Mutating a nanobody against an archaeal Roadblock/LAMTOR2 domain protein

The target was a Roadblock/LAMTOR2 domain-containing protein from Euryarchaeota, and the binder was a 126-residue nanobody.

Target sequence: MIIEKVLHKLKEENDGVLGSSVIEKGGFMVAMDAPPELNIEKSSVMAAEVFNRLVRNVESTKVGAIDYIMMEGSKGDMLVVDVGNVYLFVRTKKNATIAKIMEDAKEIGKKIEALI

Starting nanobody: QVQLVESGGGLVQAGDSLRLSCAASGRTRRPYYMAWFRQAPGKEREFVAAISRIAGSTYYADSVRGRFTISKDNAKNTVNLRMNSLKSEDTAIYYCAAGDVYRYFDGEIEFRVDYWGQGTQVTVSS

Predicted complex (target, then binder):
């Protein structure tokens, strides 16, 4: 409930945000704010899996901690942010103002981490 | 180093109920998922139930779904397994486990156990 209100602010303050969710790194949904047709749970589980595989695969490269992944699609983008104990997942329209969305997502991520 | 101590096992009759508890103590590098596994005589250790860390979502092996309930008490740092409608096939050593759980989008669940308890015997007589 409270986490969903924090997620909703991201959408209210950014026209390009279609929906967002918080998911445990193990792939278990915590909260979401998205229309039902977006099917955000499946996307969130996929996004967590991708992030986890990336983290495991890049440890030997010594690039350090991975803060986020952005996936640019032909119909829109997906952003996955490591906020500590969970991932914050964001779905956006194509050509959304990604830089602002990223800044807002990081700020919201700090709030979410404090709540859980 | 985490220590897991199971309790609540015993000898019961088919149809009975039993409640297992697992107390976790010690320090971890990071939070862990908690789960129950079991090992029947002559068989490999198998997954029974798991519970997510934050959302409290529960997952069960098909053989126990609808009969067993996993729950946790964060204040006591315990995880519990309530076992109803017990069958002789449920006879096993039950292990508390702590580690990482990964749910994949294709439906597969991967368990990486870092710490095992010593186990508690459950014997179901007919």
């Amino acid at each position: 409930m409270i986490i969903e209100k924090v997620l909703h602010k991201l959408k209210e303050e950014n026209d390009g945000v279609l929906g967002s969710s918080v998911i445990e790194k193990g792939g278990f949904m915590v909260a979401m704010d998205a229309p039902p047709e977006l099917n955000i749970e499946k996307s969130s589980v996929m996004a967590a899996e991708v992030f986890n595989r990336l983290v495991r695969n890049v440890e030997s490269t010594k690039v350090g901690a991975i803060d986020y992944i952005m996936m640019e699609g032909s119909k829109g983008d997906m952003l996955v942010v490591d906020v500590g104990n969970v991932y914050l997942f964001v779905r956006t329209k194509k050509n959304a103002t990604i830089a602002k969305i990223m800044e807002d997502a990081k700020e919201i991520g700090k709030k979410i981490e404090a709540l859980i | 180093q985490v220590q897991l101590v199971e309790s609540g096992g015993g000898l019961v009759q088919a149809g009975d109920s039993l409640r297992l508890s697992c107390a976790a103590s010690g320090r971890t590098r990071r939070p862990y998922y908690m789960a129950w596994f079991r090992q029947a005589p002559g068989k490999e250790r198998e997954f029974v139930a798991a519970i997510s860390r934050i959302a409290g979502s529960t997952y069960y092996a098909d053989s126990v779904r609808g009969r067993f309930t996993i729950s946790k008490d964060n204040a006591k740092n315990t995880v519990n397994l309530r076992m109803n409608s017990l069958k002789s096939e449920d006879t096993a050593i039950y292990y508390c486990a702590a580690g990482d759980v990964y749910r994949y989008f294709d439906g597969e669940i991967e368990f990486r156990v870092d710490y095992w308890g010593q186990g508690t015997q459950v014997t179901v007589s007919s």

The site centred on a target loop running from E24 to M29, flanked by a helix carrying E49, N52, R53 and R56, and by a patch including V30, N85 and I116. Numbering is sequential along each chain, with no antibody scheme applied. All structures and binding outcomes here came from computation, and none was measured. Each round tested a mutation against the parent sequence, meaning the best design up to then.

Round 1. Binding under S52Y, in CDR2, was predicted to be severely impaired. The small serine had rested against target F28, while the tyrosine variant could not be placed on the target with confidence. There was probably too little room for a ring.

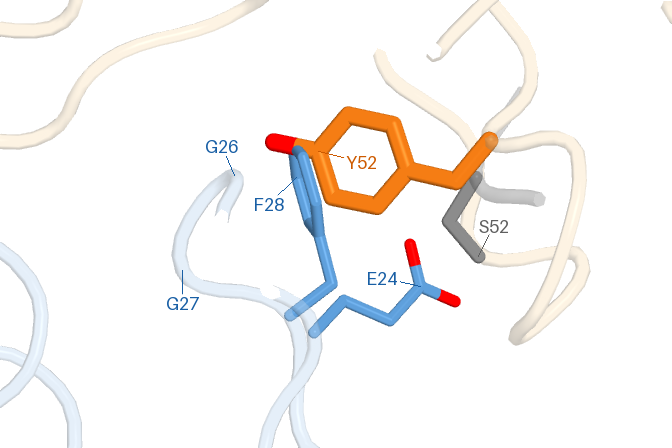
S52Y overlaid on the earlier design's pose near target E24, G26, G27 and F28, with the old side chain gray, the new one orange and target residues blue. The close-ups each come from a single predicted structure, whose polar contacts are dashed; the text counts only contacts that most of the models share.

Round 2. Predicted affinity after F105S, in CDR3, was about unchanged. Phenylalanine had lain against target M46 and E49, with its backbone hydrogen-bonded to E49. Serine kept only the M46 contact, suggesting that the large ring contributed little overall. The parent sequence stayed.

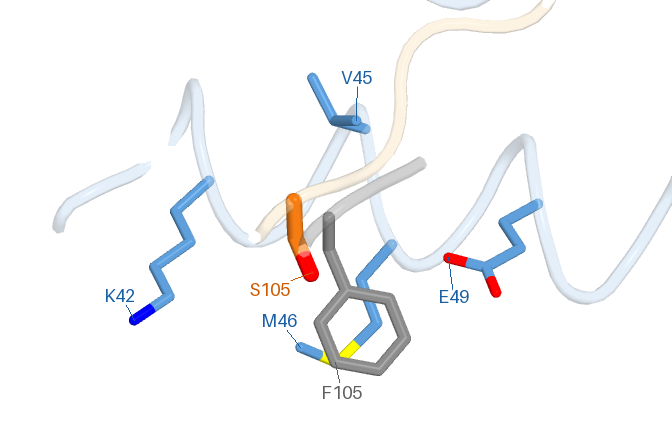
F105S with target K42, V45, M46 and E49.

Round 3. Variant Y104I, also in CDR3, gave a predicted affinity loss. Tyrosine had leaned on target E49, and with isoleucine no reliable binding pose emerged. A branched aliphatic side chain may be a poor substitute for a flat, polar-tipped ring on this charged helix.

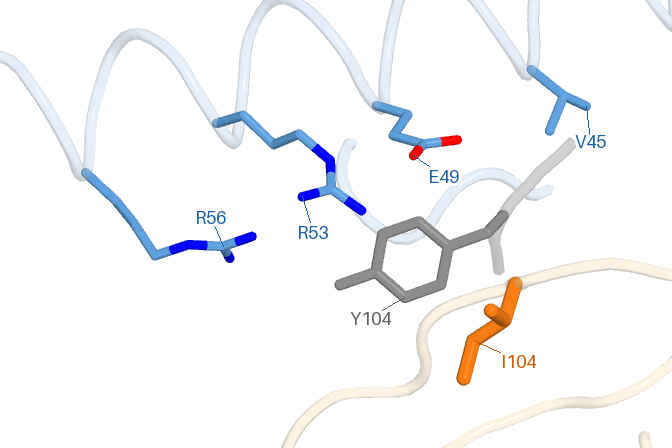
Y104I overlaid on the earlier design's pose, with target V45, E49, R53 and R56.

Round 4. Binding under A55T, in CDR2, was predicted to improve. Alanine had hydrogen-bonded to target E24 through its backbone, whereas threonine, whose hydroxyl suits a carboxylate, both bonded to E24 and packed against it. The nanobody also shifted: its S57 replaced Y33 and S52 against target F28, and a bond to the target G26 backbone passed from Y33 to V101. A55T entered the parent sequence.

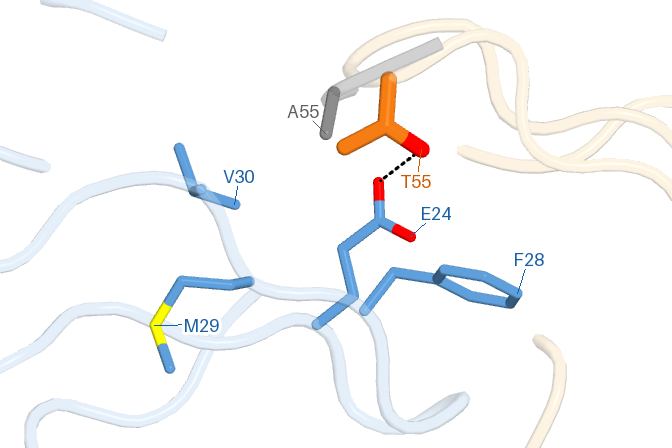
A55T with target E24, F28, M29 and V30.

Round 5. Predicted affinity after Y102N, in CDR3, was sharply reduced. Tyrosine had spanned target K25 and N52, linking the loop and the helix, and the asparagine variant had no dependable pose. The shorter amide probably could not cover both surfaces.

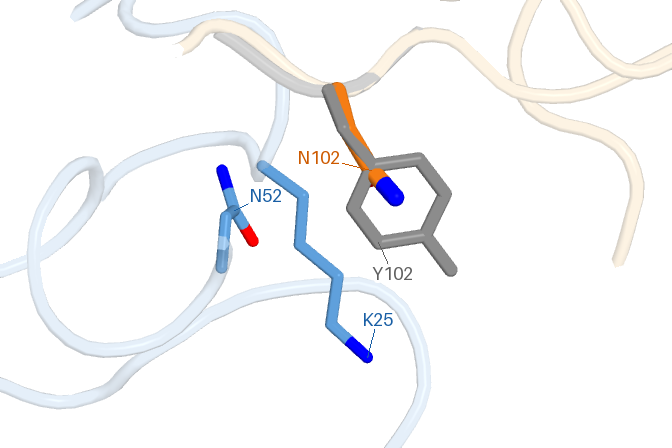
Y102N with target K25 and N52.

Round 6. Variant D100N, in CDR3, gave a large predicted affinity gain. Aspartate had made no lasting target contact, but asparagine hydrogen-bonded to the backbone of target N85. Its amide can donate a hydrogen bond, which a charged carboxylate cannot, and losing a negative charge may also have helped. In CDR1, R29 gained a salt bridge to target E113 and Y32 engaged target E24, although the binder's I54 left target V30. D100N was carried forward.

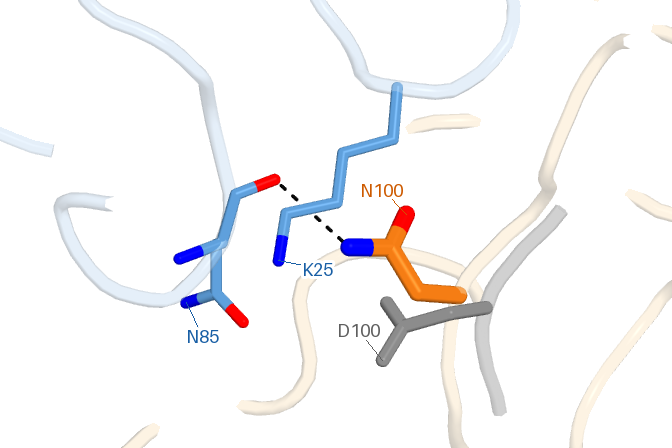
D100N with target K25 and N85.

Round 7. Binding under F105G was predicted to improve. Phenylalanine had by now settled against target E49 and V50, while glycine only grazed target E49 and R53. Next door, the binder's Y104 gained a backbone hydrogen bond to target R53. Since serine had been neutral on an earlier parent sequence, glycine's flexibility may have mattered beyond removal of the ring. F105G was kept.

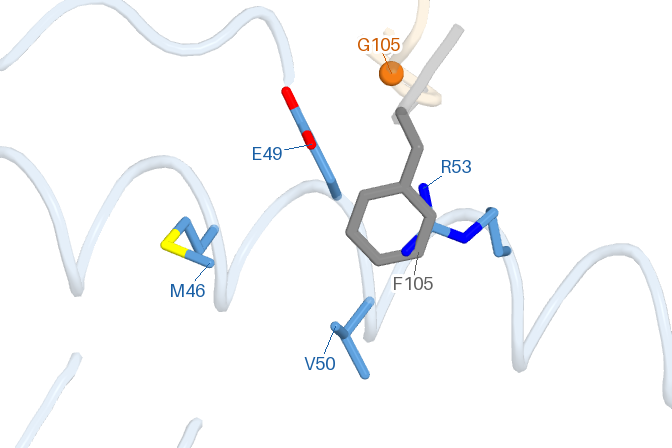
F105G with target M46, E49, V50 and R53.

Round 8. Predicted affinity after P31T, in CDR1, was greatly reduced. Neither residue touched the target consistently, so the effect appeared indirect. The binder's Y32 lost target E24, and its N100 bonded to target N85 without the former backbone link. New contacts, including a salt bridge from R30 to target E113, did not compensate. Proline's rigidity may have held CDR1 in shape.

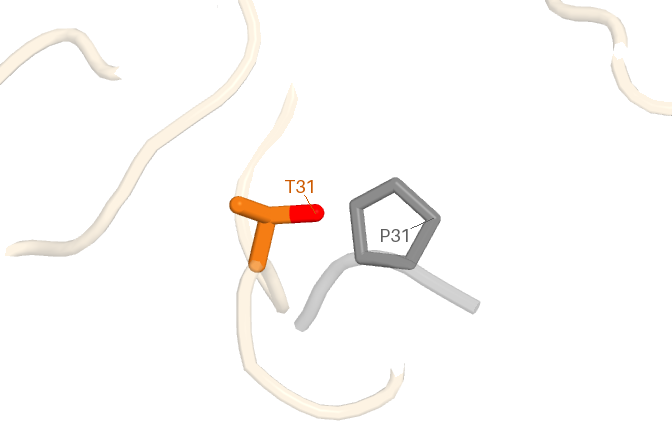
P31T, with no target residue close enough to be drawn.

Round 9. Variant Y102L gave a large predicted affinity loss. Where tyrosine had packed against target K25 and N52, leucine left the binding pose uncertain. Together with the asparagine result, this suggested that the position needed tyrosine's reach or flat ring, and that hydrophobicity alone was insufficient.

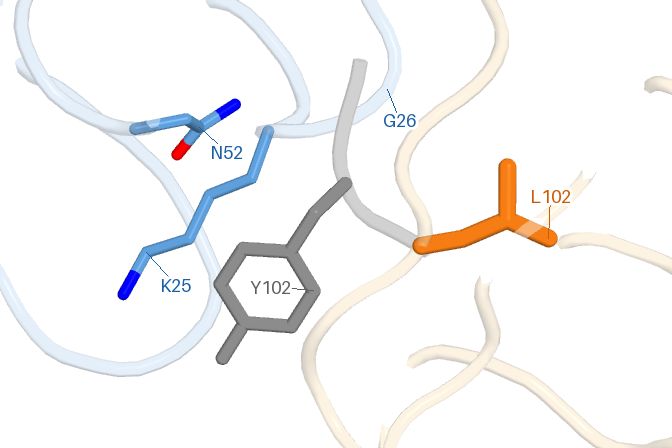
Y102L overlaid on the earlier design's pose, with target K25, G26 and N52.

Round 10. Binding under T55A, a return to the starting residue, was predicted to be impaired. Threonine's hydrogen bond and packing with target E24 gave way to glancing contacts with target E24, F28 and M29. The binder's S57 picked up a bond to E24, but its Y33 lost packing there. The reversal supported threonine's value in this later background too.

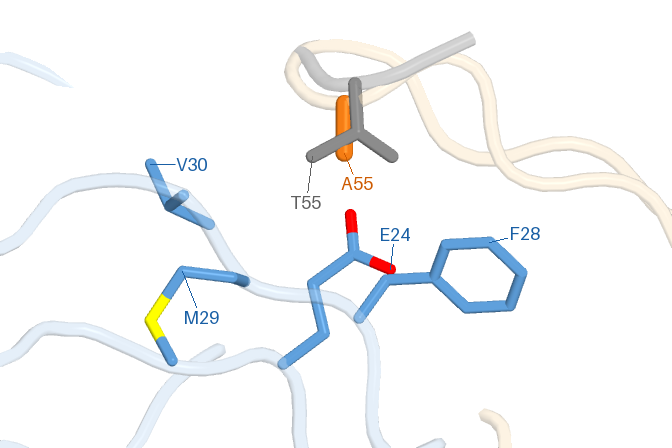
T55A with target E24, F28, M29 and V30.

Round 11. Predicted affinity after Y33H, in CDR1, was reduced. Tyrosine had both hydrogen-bonded to and packed against target E24, which histidine hardly reached, probably because it is shorter. The binder's Y32 also lost its bond to E24, and its R53 and Y59 lost bonds to the target backbone at I116 and G26, respectively.

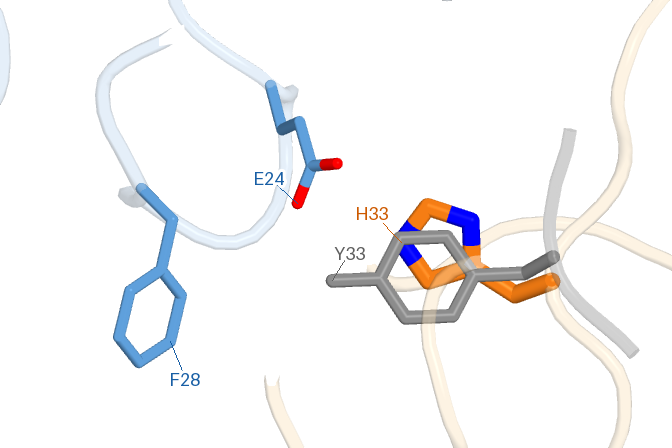
Y33H with target E24 and F28.

Round 12. Variant I54R, in CDR2, gave a large predicted affinity loss. Isoleucine had sat against target I116. Arginine kept that contact and added a hydrogen bond to the backbone of target L115, so the contacts alone did not explain the drop. Placing a long, charged side chain in a hydrophobic patch may have cost more than the bond returned.

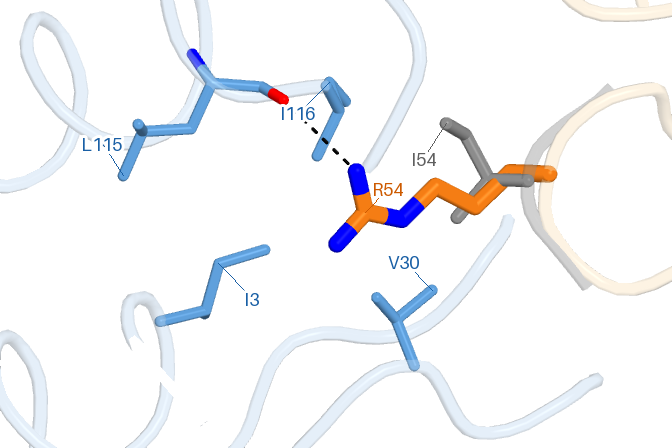
I54R with target I3, V30, L115 and I116.

Round 13. Binding under Y102N, now on the updated parent sequence, was again predicted to be severely impaired. This time a pose was available: asparagine retained tyrosine's contact with target N52 but lost target K25, and the binder's Y32 lost its bond to target E24. That fitted the idea that this side chain had to bridge loop and helix.

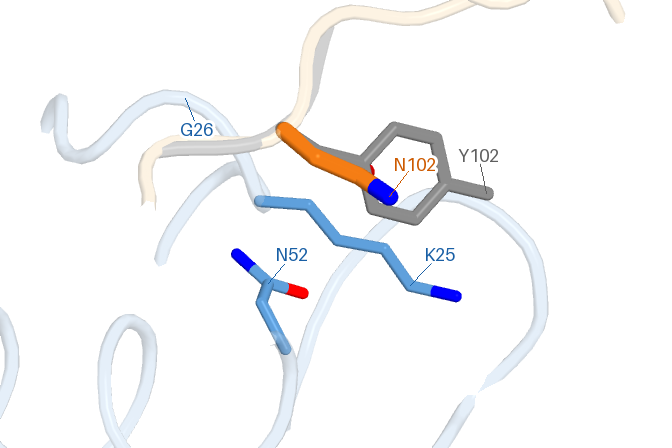
Y102N with target K25, G26 and N52.

Round 14. Predicted affinity after Y104L was reduced. Like tyrosine, leucine packed against target N52, R53 and R56 and kept the backbone bond to target R53, leaving no obvious local cause. A salt bridge from the binder's E110 to target R56 gave way to one from E108 to target R53. With isoleucine also unfavorable, an aromatic face may suit this arginine-bearing surface better.

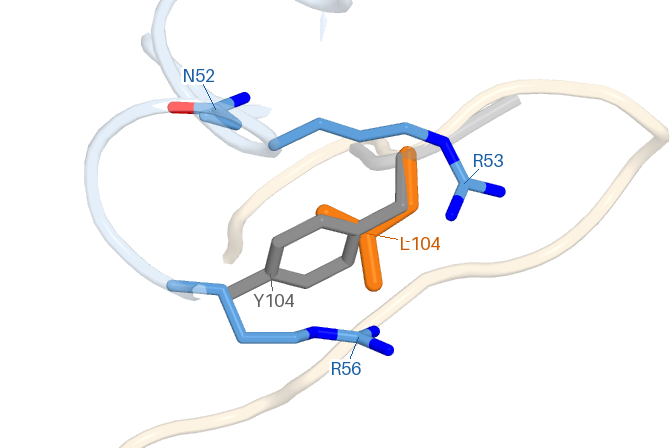
Y104L with target N52, R53 and R56.

Round 15. Variant V101L, in CDR3, gave roughly equal predicted affinity. Leucine lost valine's packing against target G26 but kept the hydrogen bond between the two backbones. That bond, which needs no particular side chain, was probably the main contribution here. The parent sequence retained valine.

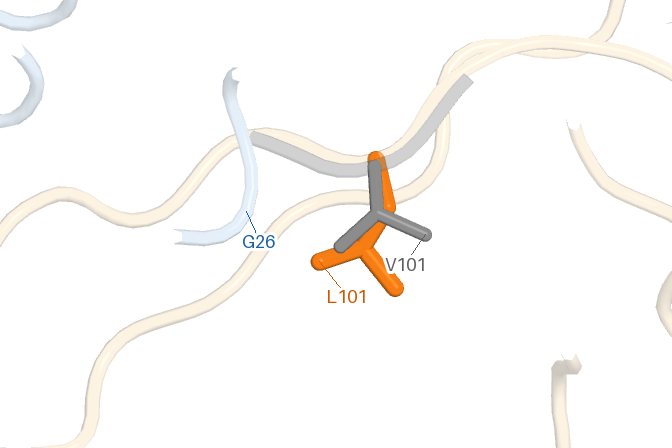
V101L with target G26.

Round 16. Binding under Y32I, in CDR1, was predicted to improve. Tyrosine had hydrogen-bonded to target E24 and touched target E24, N85, V86 and I116, whereas isoleucine only packed against E24 and N85. The binder's I54 regained target V30, and its R112 no longer sat near the like-charged target R56, although Y59 lost its bond to target G26. The smaller residue may have allowed a better overall fit. Y32I was kept.

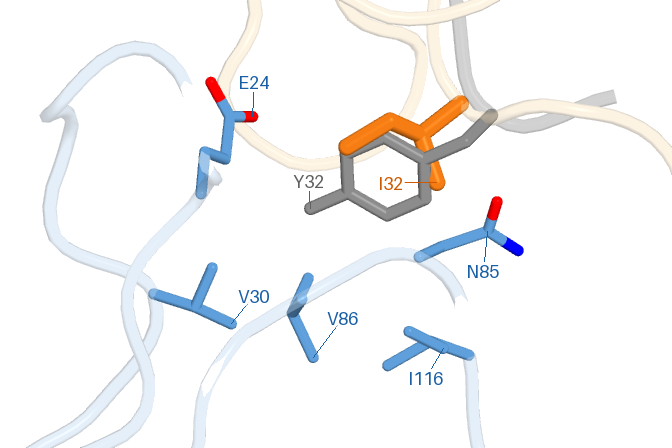
Y32I with target E24, V30, N85, V86 and I116.

The best design was Y32I+A55T+D100N+F105G. It had a confidently modelled interface and was predicted to bind far better than the starting nanobody.

Final nanobody: QVQLVESGGGLVQAGDSLRLSCAASGRTRRPIYMAWFRQAPGKEREFVAAISRITGSTYYADSVRGRFTISKDNAKNTVNLRMNSLKSEDTAIYYCAAGNVYRYGDGEIEFRVDYWGQGTQVTVSS

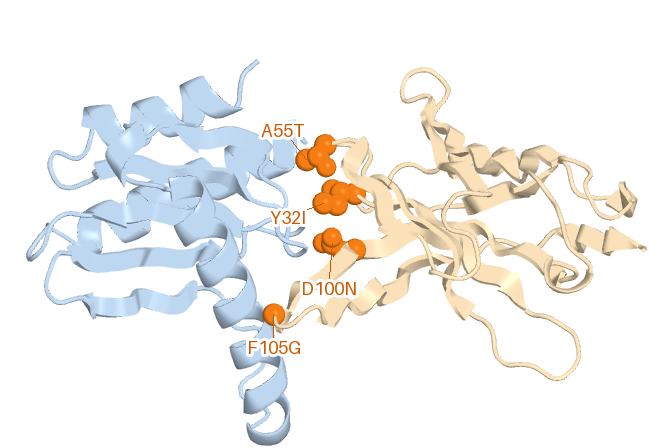
The whole final complex, with the target pale blue, the binder pale orange and side chains that differ from the start as orange spheres.

For this target, the predictions favored surrounding its E24 with hydroxyl groups, supplied by the binder's Y33, S52 and T55. They also favored a neutral amide at binder position 100 for the target N85 backbone, and compact hydrophobic side chains at 32 and 54, the latter facing target V30 and I116. In CDR3, tyrosine was preferred at 102, between target K25 and N52, and at 104, against the helix. Position 101 accepted valine or leucine with its backbone bond intact, while 105 did best as glycine. Salt bridges from the binder's R29, R103 and E108 to target E113, E49 and R56 completed the modelled interface, though none was tested directly.

The predictions argued against a bulky ring at binder position 52, arginine at 54, shorter replacements for the tyrosines at 33, 102 and 104, and giving up P31, even though that proline made no steady contact with the target.